# A nanobody against a basic surface of ribosomal protein uL18

A protein surface crowded with positive charge poses an awkward chemical problem. Its arginines and lysines offer salt bridges, but they are flexible and well hydrated, and a binder must compensate for the water it displaces. The site studied here, on the bacterial large ribosomal subunit protein uL18, spread such residues across helices and loops, interspersed with aromatic rings.

Target sequence: MKSKPTTTNELRKRRHARVRATVKGTAERPRLAVFRSNRFISVQLIDDTVGKTIVASHGREFKGSQSVQARAVGSAIAKAAKAKGITAVVFDRGGYRYGGQVKVLADTAREGGLTF

Starting nanobody (VHH): QVQLVESGGGSVQAGGSLRLSCAASGTTSDVDAYGWFRQAPGKEREGVAALEWDGSRTYYADSVKGRFTVSLDNAKNTVYLQMNSLKPEDTALYYCAASDRVTDRLLDPEVYSYWGQGTQVTVSA

Modelled complex:
Amino acid sequence: MKSKPTTTNELRKRRHARVRATVKGTAERPRLAVFRSNRFISVQLIDDTVGKTIVASHGREFKGSQSVQARAVGSAIAKAAKAKGITAVVFDRGGYRYGGQVKVLADTAREGGLTF
Amino acid sequence: QVQLVESGGGSVQAGGSLRLSCAASGTTSDVDAYGWFRQAPGKEREGVAALEWDGSRTYYADSVKGRFTVSLDNAKNTVYLQMNSLKPEDTALYYCAASDRVTDRLLDPEVYSYWGQGTQVTVSA
């Protein structure tokens, strides 16, 4: 369909990838990265300097809607981070709008003691 | 890219009111928060008020609480700062700013990537 010149869709994909690349975590202030699928919402706490996931929480581990998962995952990741001595993170909403279940996750992580 | 244009500045006597507006355009769907900042001559830029893009959380400097109200009209992509009971110490160049960060530090200018040119507010005794 589209071929030789960089298309508008390809430019949007590049901008999306660059936005994610500019939100970077370290060991001391890791990146709290959100992922959503049709059924699940999940997070990882990532040290981007070495490409390592420090802790993760996947929505499939909890029964219920994505709203229920968002609260459970937010609480679980905050607890796991605290056990590793991590309280400051960089929140990475990814390509998802900051609202709805993503915001529930963020609010629950705040309630669990994470700052971002 | 997000563009921000402030308006509504001017001169007013102490005790008066002004309403600042900030028209946002461009990729505004990428904006997670808007903020108002001010800078008086010889001082550093300071956070005044901010809100998350959906209005669910608002943030105010202690010096303006109860006097200023930040709001957003998402249909017009316009942020407002209603300033009541103005004092001479509120005299400053006021800036609108937008952030693509999810953070609680919304009165900190370092979390903002997009800035307007500013609008002057002068409050006379």

All structures and outcomes were computed, with each verdict resting on a model's rating of the interface and none on an experiment. Residues are numbered sequentially along each chain, not by an antibody scheme. In each round a script mutated the best design so far, called the parent. All mutations were in the binder's complementarity-determining regions (CDRs).

## 1. A valine in CDR3

The first mutation, p.Val102Arg, replaced a side chain that packed against Phe91, Arg93, Tyr98 and Phe116 of the target. The variant was far inferior by the score, and the model could not place it reliably. A long, charged side chain was probably ill suited to this largely aromatic pocket, particularly beside target Arg93.

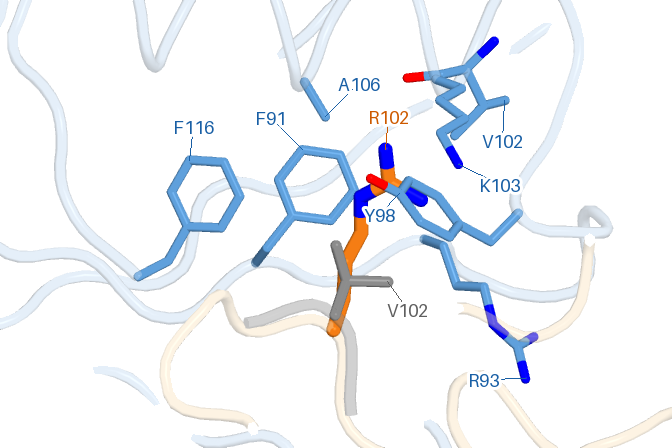
The p.Val102Arg variant is overlaid on the parent's pose near target Phe91, Arg93, Tyr98 and Phe116, with the old side chain gray, the new one orange and target residues blue. Each close-up shows one of several predicted models, with close polar atoms joined by dashes; the discussion ignores those that don't recur across predictions.

## 2. Three hydroxyl side chains

In p.Ser29Asp/p.Ser56Gln/p.Thr103Tyr, each original residue had made a hydrogen bond: Ser29 through its backbone to target Arg97, Ser56 to target Lys103, and Thr103 to the backbone of target Phe116. The modelled interface deteriorated sharply, leaving no dependable structure. Tyrosine may have been too bulky so near the target backbone, although the three effects could not be separated.

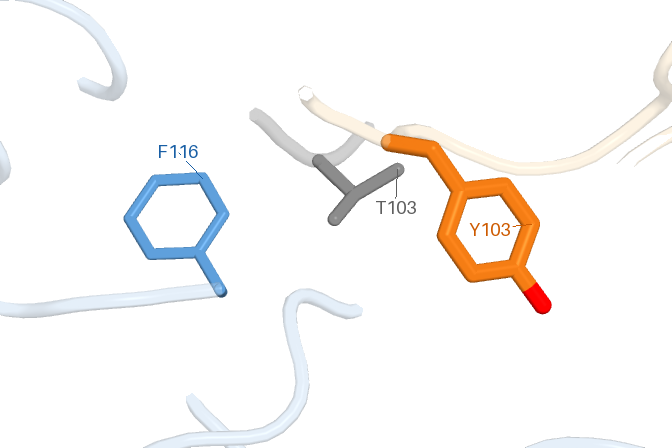
The p.Thr103Tyr mutation is shown beside target Phe116.

## 3. An aspartate and two arginines

Next came p.Asp30Glu/p.Arg57Gly/p.Arg101Tyr. The backbone of Asp30 had hydrogen-bonded to target Arg93, Arg57 had paired with target Asp107 while lying against Arg110, and Arg101 had sat near the like charge of target Arg29. By the model, this variant was much less likely to bind, and its position was uncertain. Losing the Arg57 contacts was one possible cause.

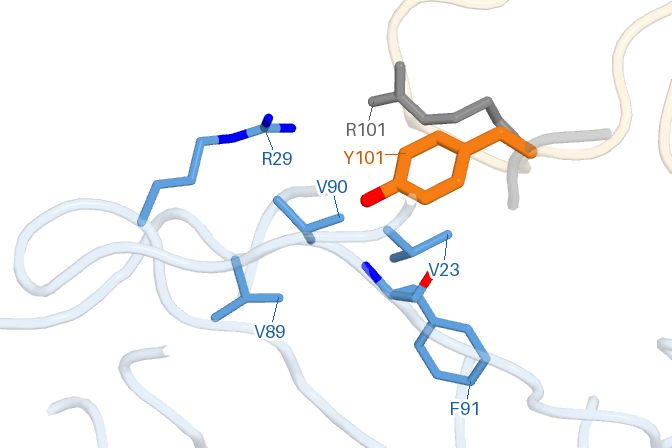
The p.Arg101Tyr mutation is overlaid on the parent's pose near target Val23, Arg29, Val90 and Phe91.

## 4. An aspartate late in CDR3

The mutation p.Asp108Arg reversed the charge of a residue with no persistent target contact. It outperformed the parent in silico and was carried forward. Arg108 also stayed clear of the target, but binder Asp104 gained a hydrogen bond to the backbone of target Phe116, and binder Arg101 no longer lay close to target Arg29. An indirect adjustment of CDR3 seemed plausible, though the contacts did not reveal how it arose.

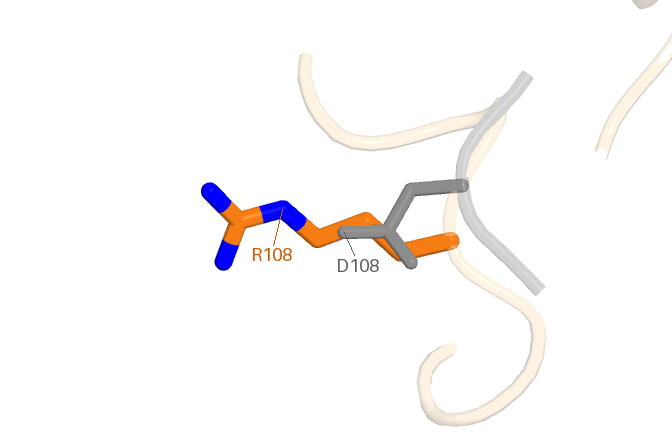
The p.Asp108Arg mutation is shown, with no target residue close enough to be drawn.

## 5. Two CDR2 residues and a threonine

Before p.Trp53Ala/p.Asp54Lys/p.Thr103Val, Trp53 had rested on target Tyr98 and hydrogen-bonded to its backbone, Asp54 had formed a salt bridge with target Lys103, and Thr103 had bonded to the target backbone at Phe116. The variant underperformed badly in silico, with no credible binding geometry. Removing a ring and a hydroxyl while setting lysine against lysine offered several likely explanations.

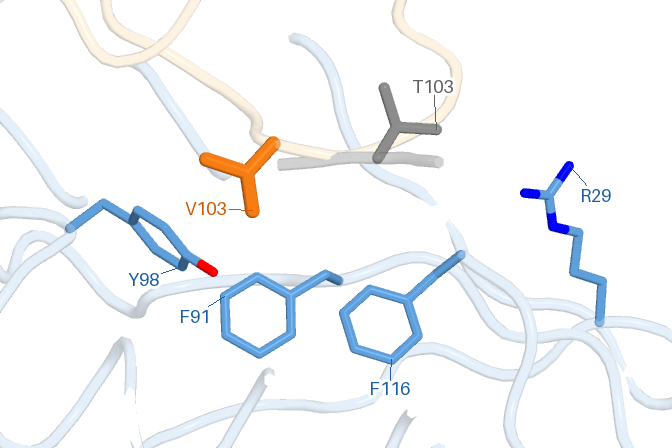
The p.Thr103Val mutation is shown with target Arg29, Phe91, Tyr98 and Phe116.

## 6. One position in each loop

The combination p.Ser29Trp/p.Arg57Glu/p.Val102Met altered the serine bonded to target Arg97, the arginine paired with target Asp107, and the valine in the aromatic pocket. The score ranked it far below the parent, and no convincing complex emerged. Glutamate might have suited nearby target Lys103 and Arg110 but would also have faced Asp107, and either larger hydrophobic residue could have caused crowding.

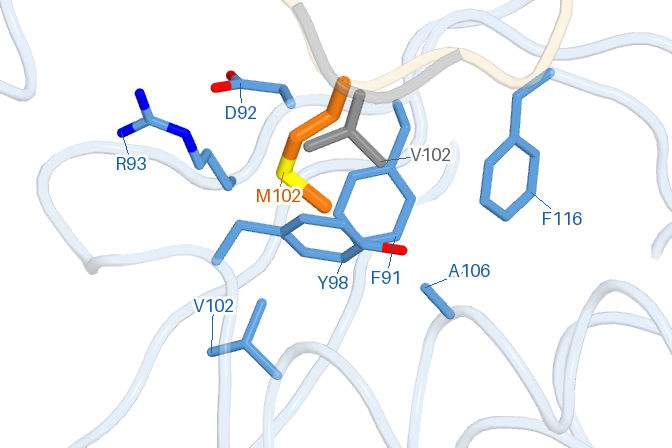
The p.Val102Met mutation is overlaid on the parent's pose among target Phe91, Arg93, Tyr98 and Phe116.

## 7. A serine and two CDR3 residues

This round tested p.Ser56Asn/p.Thr103Ile/p.Arg105Gly. Ser56 and Thr103 had hydrogen-bonded to target Lys103 and Phe116, respectively, and Arg105 had lain against target Arg29. Binding became far less likely by the model, which settled on no clear arrangement. Isoleucine lacks threonine's hydroxyl, and glycine may have both removed packing and loosened CDR3.

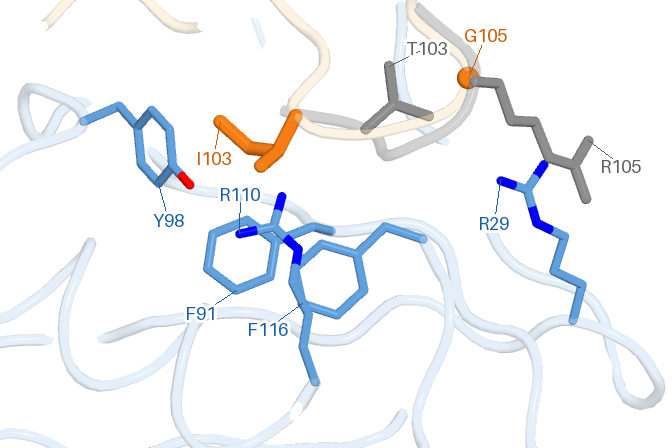
The mutations p.Thr103Ile/p.Arg105Gly are overlaid on the parent's pose near target Arg29, Arg110 and Phe116.

## 8. Two charges in CDR2 and a threonine

In p.Glu52Thr/p.Arg57Lys/p.Thr103His, the original Glu52 had bridged target Lys103 and Arg110 and hydrogen-bonded to Tyr98. Arg57 had engaged target Asp107 and Arg110, and Thr103 the target backbone at Phe116. A severe deterioration of the modelled interface followed, and the new contacts could not be read. Lysine preserved the charge at position 57, but short, neutral threonine could hardly have replaced the salt bridges of Glu52.

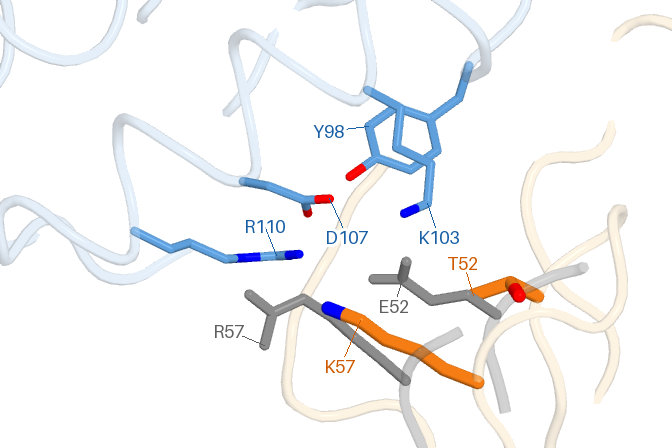
The mutations p.Glu52Thr/p.Arg57Lys are shown with target Tyr98, Lys103, Asp107 and Arg110.

## 9. A CDR1 serine and two CDR3 residues

With p.Ser29Glu/p.Arg101Leu/p.Thr103Ile, the residues bonded to target Arg97 and Phe116 changed again, along with Arg101, which had only grazed target Thr22, Val23 and Val90. The result was markedly inferior by the score and could not be positioned with confidence. As in round 7, isoleucine removed the hydroxyl at binder position 103, a shared suspect that was never tested alone.

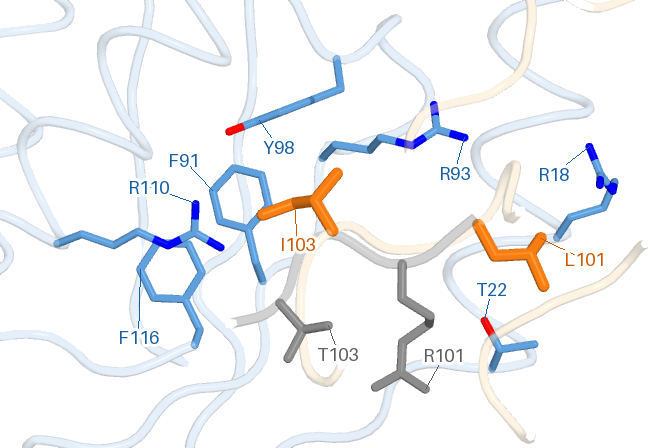
The mutations p.Arg101Leu/p.Thr103Ile are shown with target Thr22, Phe91, Tyr98 and Phe116.

## 10. A tryptophan, a serine and an aspartate

The set p.Trp53Leu/p.Ser56Asn/p.Asp104Asn replaced Trp53 on target Tyr98, Ser56 at target Lys103, and Asp104, which had paired with target Arg110 and bonded to the Phe116 backbone. It underperformed greatly in silico, and its placement was unresolved. Asparagine keeps aspartate's shape but cannot form a salt bridge, and leucine lacks the indole's broad face and hydrogen-bond donor, so either loss may have mattered.

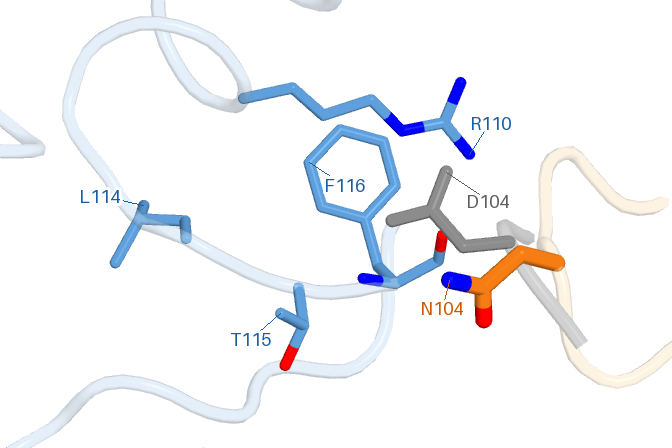
The p.Asp104Asn mutation is shown with target Arg110, Leu114, Thr115 and Phe116.

## 11. An arginine in CDR3

The single mutation p.Arg105Asp changed a residue that had packed against target Arg29 despite their like charges. The model judged the variant less likely to bind, and the parent was retained. Asp105 merely brushed target Arg29 and Phe116, making no salt bridge, and binder Asp104 lost the hydrogen bond gained in round 4. The long arginine apparently supplied packing that a short side chain of opposite charge could not replace.

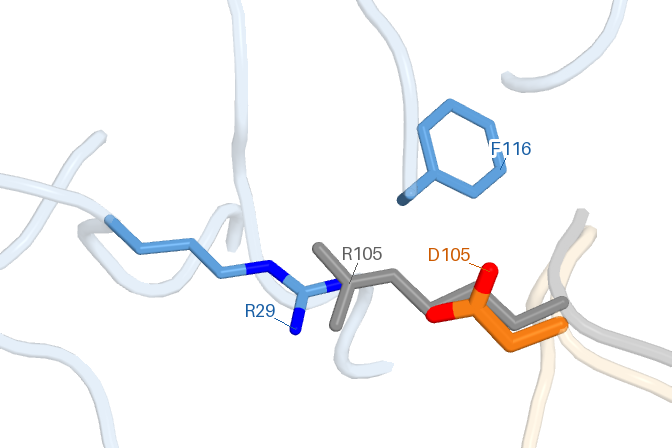
The p.Arg105Asp mutation is shown beside target Arg29 and Phe116.

## 12. Three small polar residues

In p.Asp54Glu/p.Ser56Asp/p.Thr103Ser, the original Asp54 and Ser56 had both engaged target Lys103, by a salt bridge and a hydrogen bond respectively, while Thr103 had bonded to the target backbone at Phe116. The modelled interface improved, and this variant became the parent.

Asp56 now packed against target Lys103 and formed a salt bridge with it, Glu54 had no lasting contact, and Ser103 only skimmed target Arg29, Arg110 and Phe116. Binder Trp53 gained packing on target Gly99 and Lys103, and binder Ser29 added a hydrogen bond to target Arg97. In exchange, binder Glu52 lost its bridge to target Lys103, while target Tyr98 lost its packing with binder Asp32 and its backbone bond to Trp53.

Position 56 may have been a better place from which to pair with the lysine, but no single mutation could be credited. The hydrogen bond made by binder Thr103 was evidently dispensable in this setting.

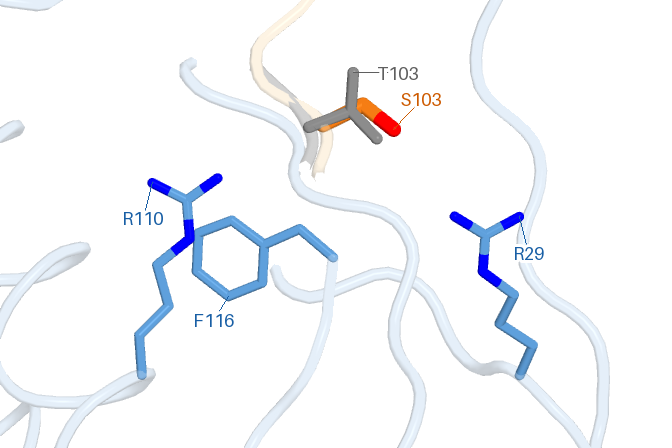
The p.Thr103Ser mutation is shown with target Arg29, Arg110 and Phe116.

## 13. Two aspartates and an arginine

The next variant was p.Asp32Ile/p.Arg57Ser/p.Asp104Glu. Asp32 had formed a salt bridge with target Arg93, Arg57 had lain against target Arg110, and Asp104 had engaged both Arg110 and Phe116 of the target. It proved far inferior by the score and gave no trustworthy complex. Isoleucine could not pair with an arginine, and glutamate's extra methylene may have misplaced the carboxylate at position 104.

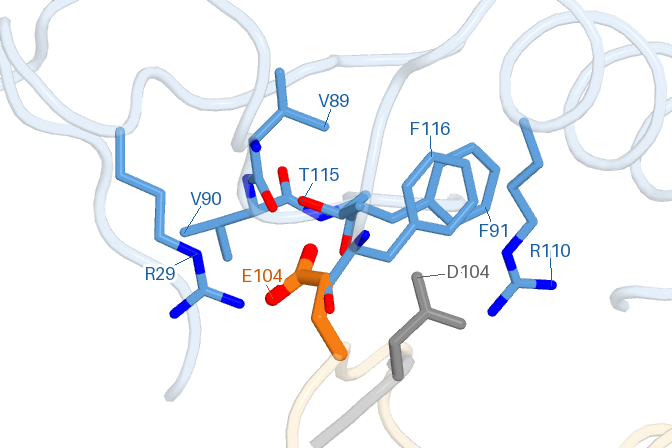
The p.Asp104Glu mutation is overlaid on the parent's pose near target Arg110, Thr115 and Phe116.

## 14. Two arginines and a serine

In p.Arg57Thr/p.Arg101Thr/p.Ser103Thr, the two arginines had packed on target Arg110 and Val23, respectively, whereas Ser103 had made only glancing contacts. The variant fell far short of the parent in silico, with no well-defined orientation. Because earlier parents had accommodated threonine at position 103, shortening the arginines seemed the likelier cause.

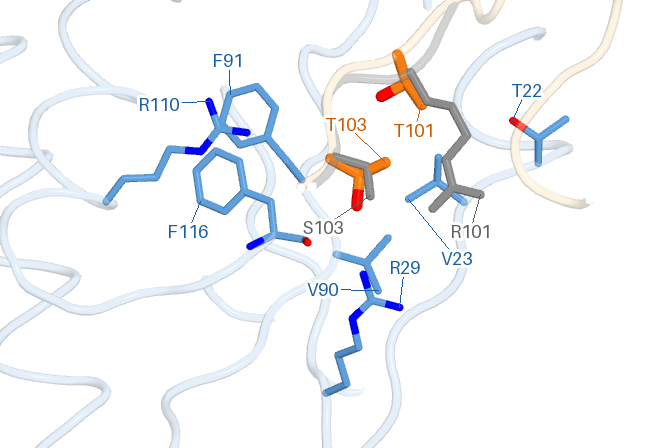
The mutations p.Arg101Thr/p.Ser103Thr are overlaid on the parent's pose near target Val23, Arg29, Arg110 and Phe116.

## 15. Two acidic residues and a valine

The combination p.Glu52Thr/p.Val102Trp/p.Asp104Arg replaced both acidic partners of target Arg110 and the valine lying among target Phe91, Tyr98 and Phe116. By the model it was much less likely to bind, and no reliable placement was found. It probably exchanged attraction to target Arg110 for repulsion, and tryptophan may have overfilled the pocket.

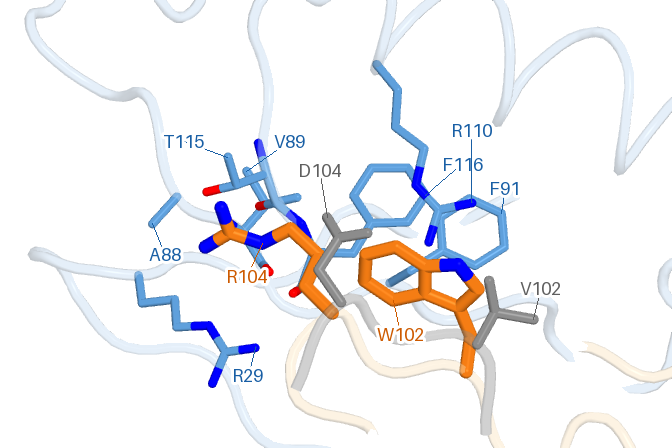
The mutations p.Val102Trp/p.Asp104Arg are overlaid on the parent's pose near target Phe91, Arg110 and Phe116.

## The final design and what the site favored

The best design was that of round 12, carrying p.Asp54Glu/p.Ser56Asp/p.Thr103Ser/p.Asp108Arg. It was far superior to the starting nanobody by the score, and its interface was predicted with confidence.

Final sequence: QVQLVESGGGSVQAGGSLRLSCAASGTTSDVDAYGWFRQAPGKEREGVAALEWEGDRTYYADSVKGRFTVSLDNAKNTVYLQMNSLKPEDTALYYCAASDRVSDRLLRPEVYSYWGQGTQVTVSA

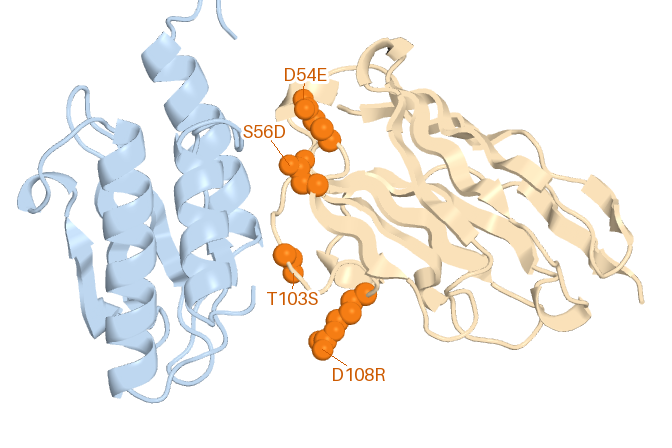
The final complex is shown with the target pale blue, the binder pale orange and the side chains that differ from the start as orange spheres.

The predictions favored a hydrophobic center bordered by well-placed carboxylates. Binder Val102 sat among target Phe91, Tyr98 and Phe116, and binder Trp53 covered target Tyr98, Gly99 and Lys103. Around them, binder Asp30 paired with target Arg18 and Arg97, Asp32 with target Arg93, Asp56 with target Lys103, and Glu52 and Asp104 with target Arg110. Binder Ser29 and Asp104 added hydrogen bonds to target Arg97 and the Phe116 backbone, respectively.

Negative charge was not favored everywhere, since arginine outperformed aspartate in silico at binder positions 105 and 108, each tested alone. Arginine at binder position 102, by contrast, was strongly disfavored. Other cautions rested on combined mutations and were less certain. For this target, the predictions favored keeping a compact hydrophobic residue at binder position 102, an indole at 53, a small hydroxyl side chain at 103 and arginines at 57 and 101, while avoiding bulk in the aromatic pocket and any loss of the acidic partners of target Arg93 and Arg110.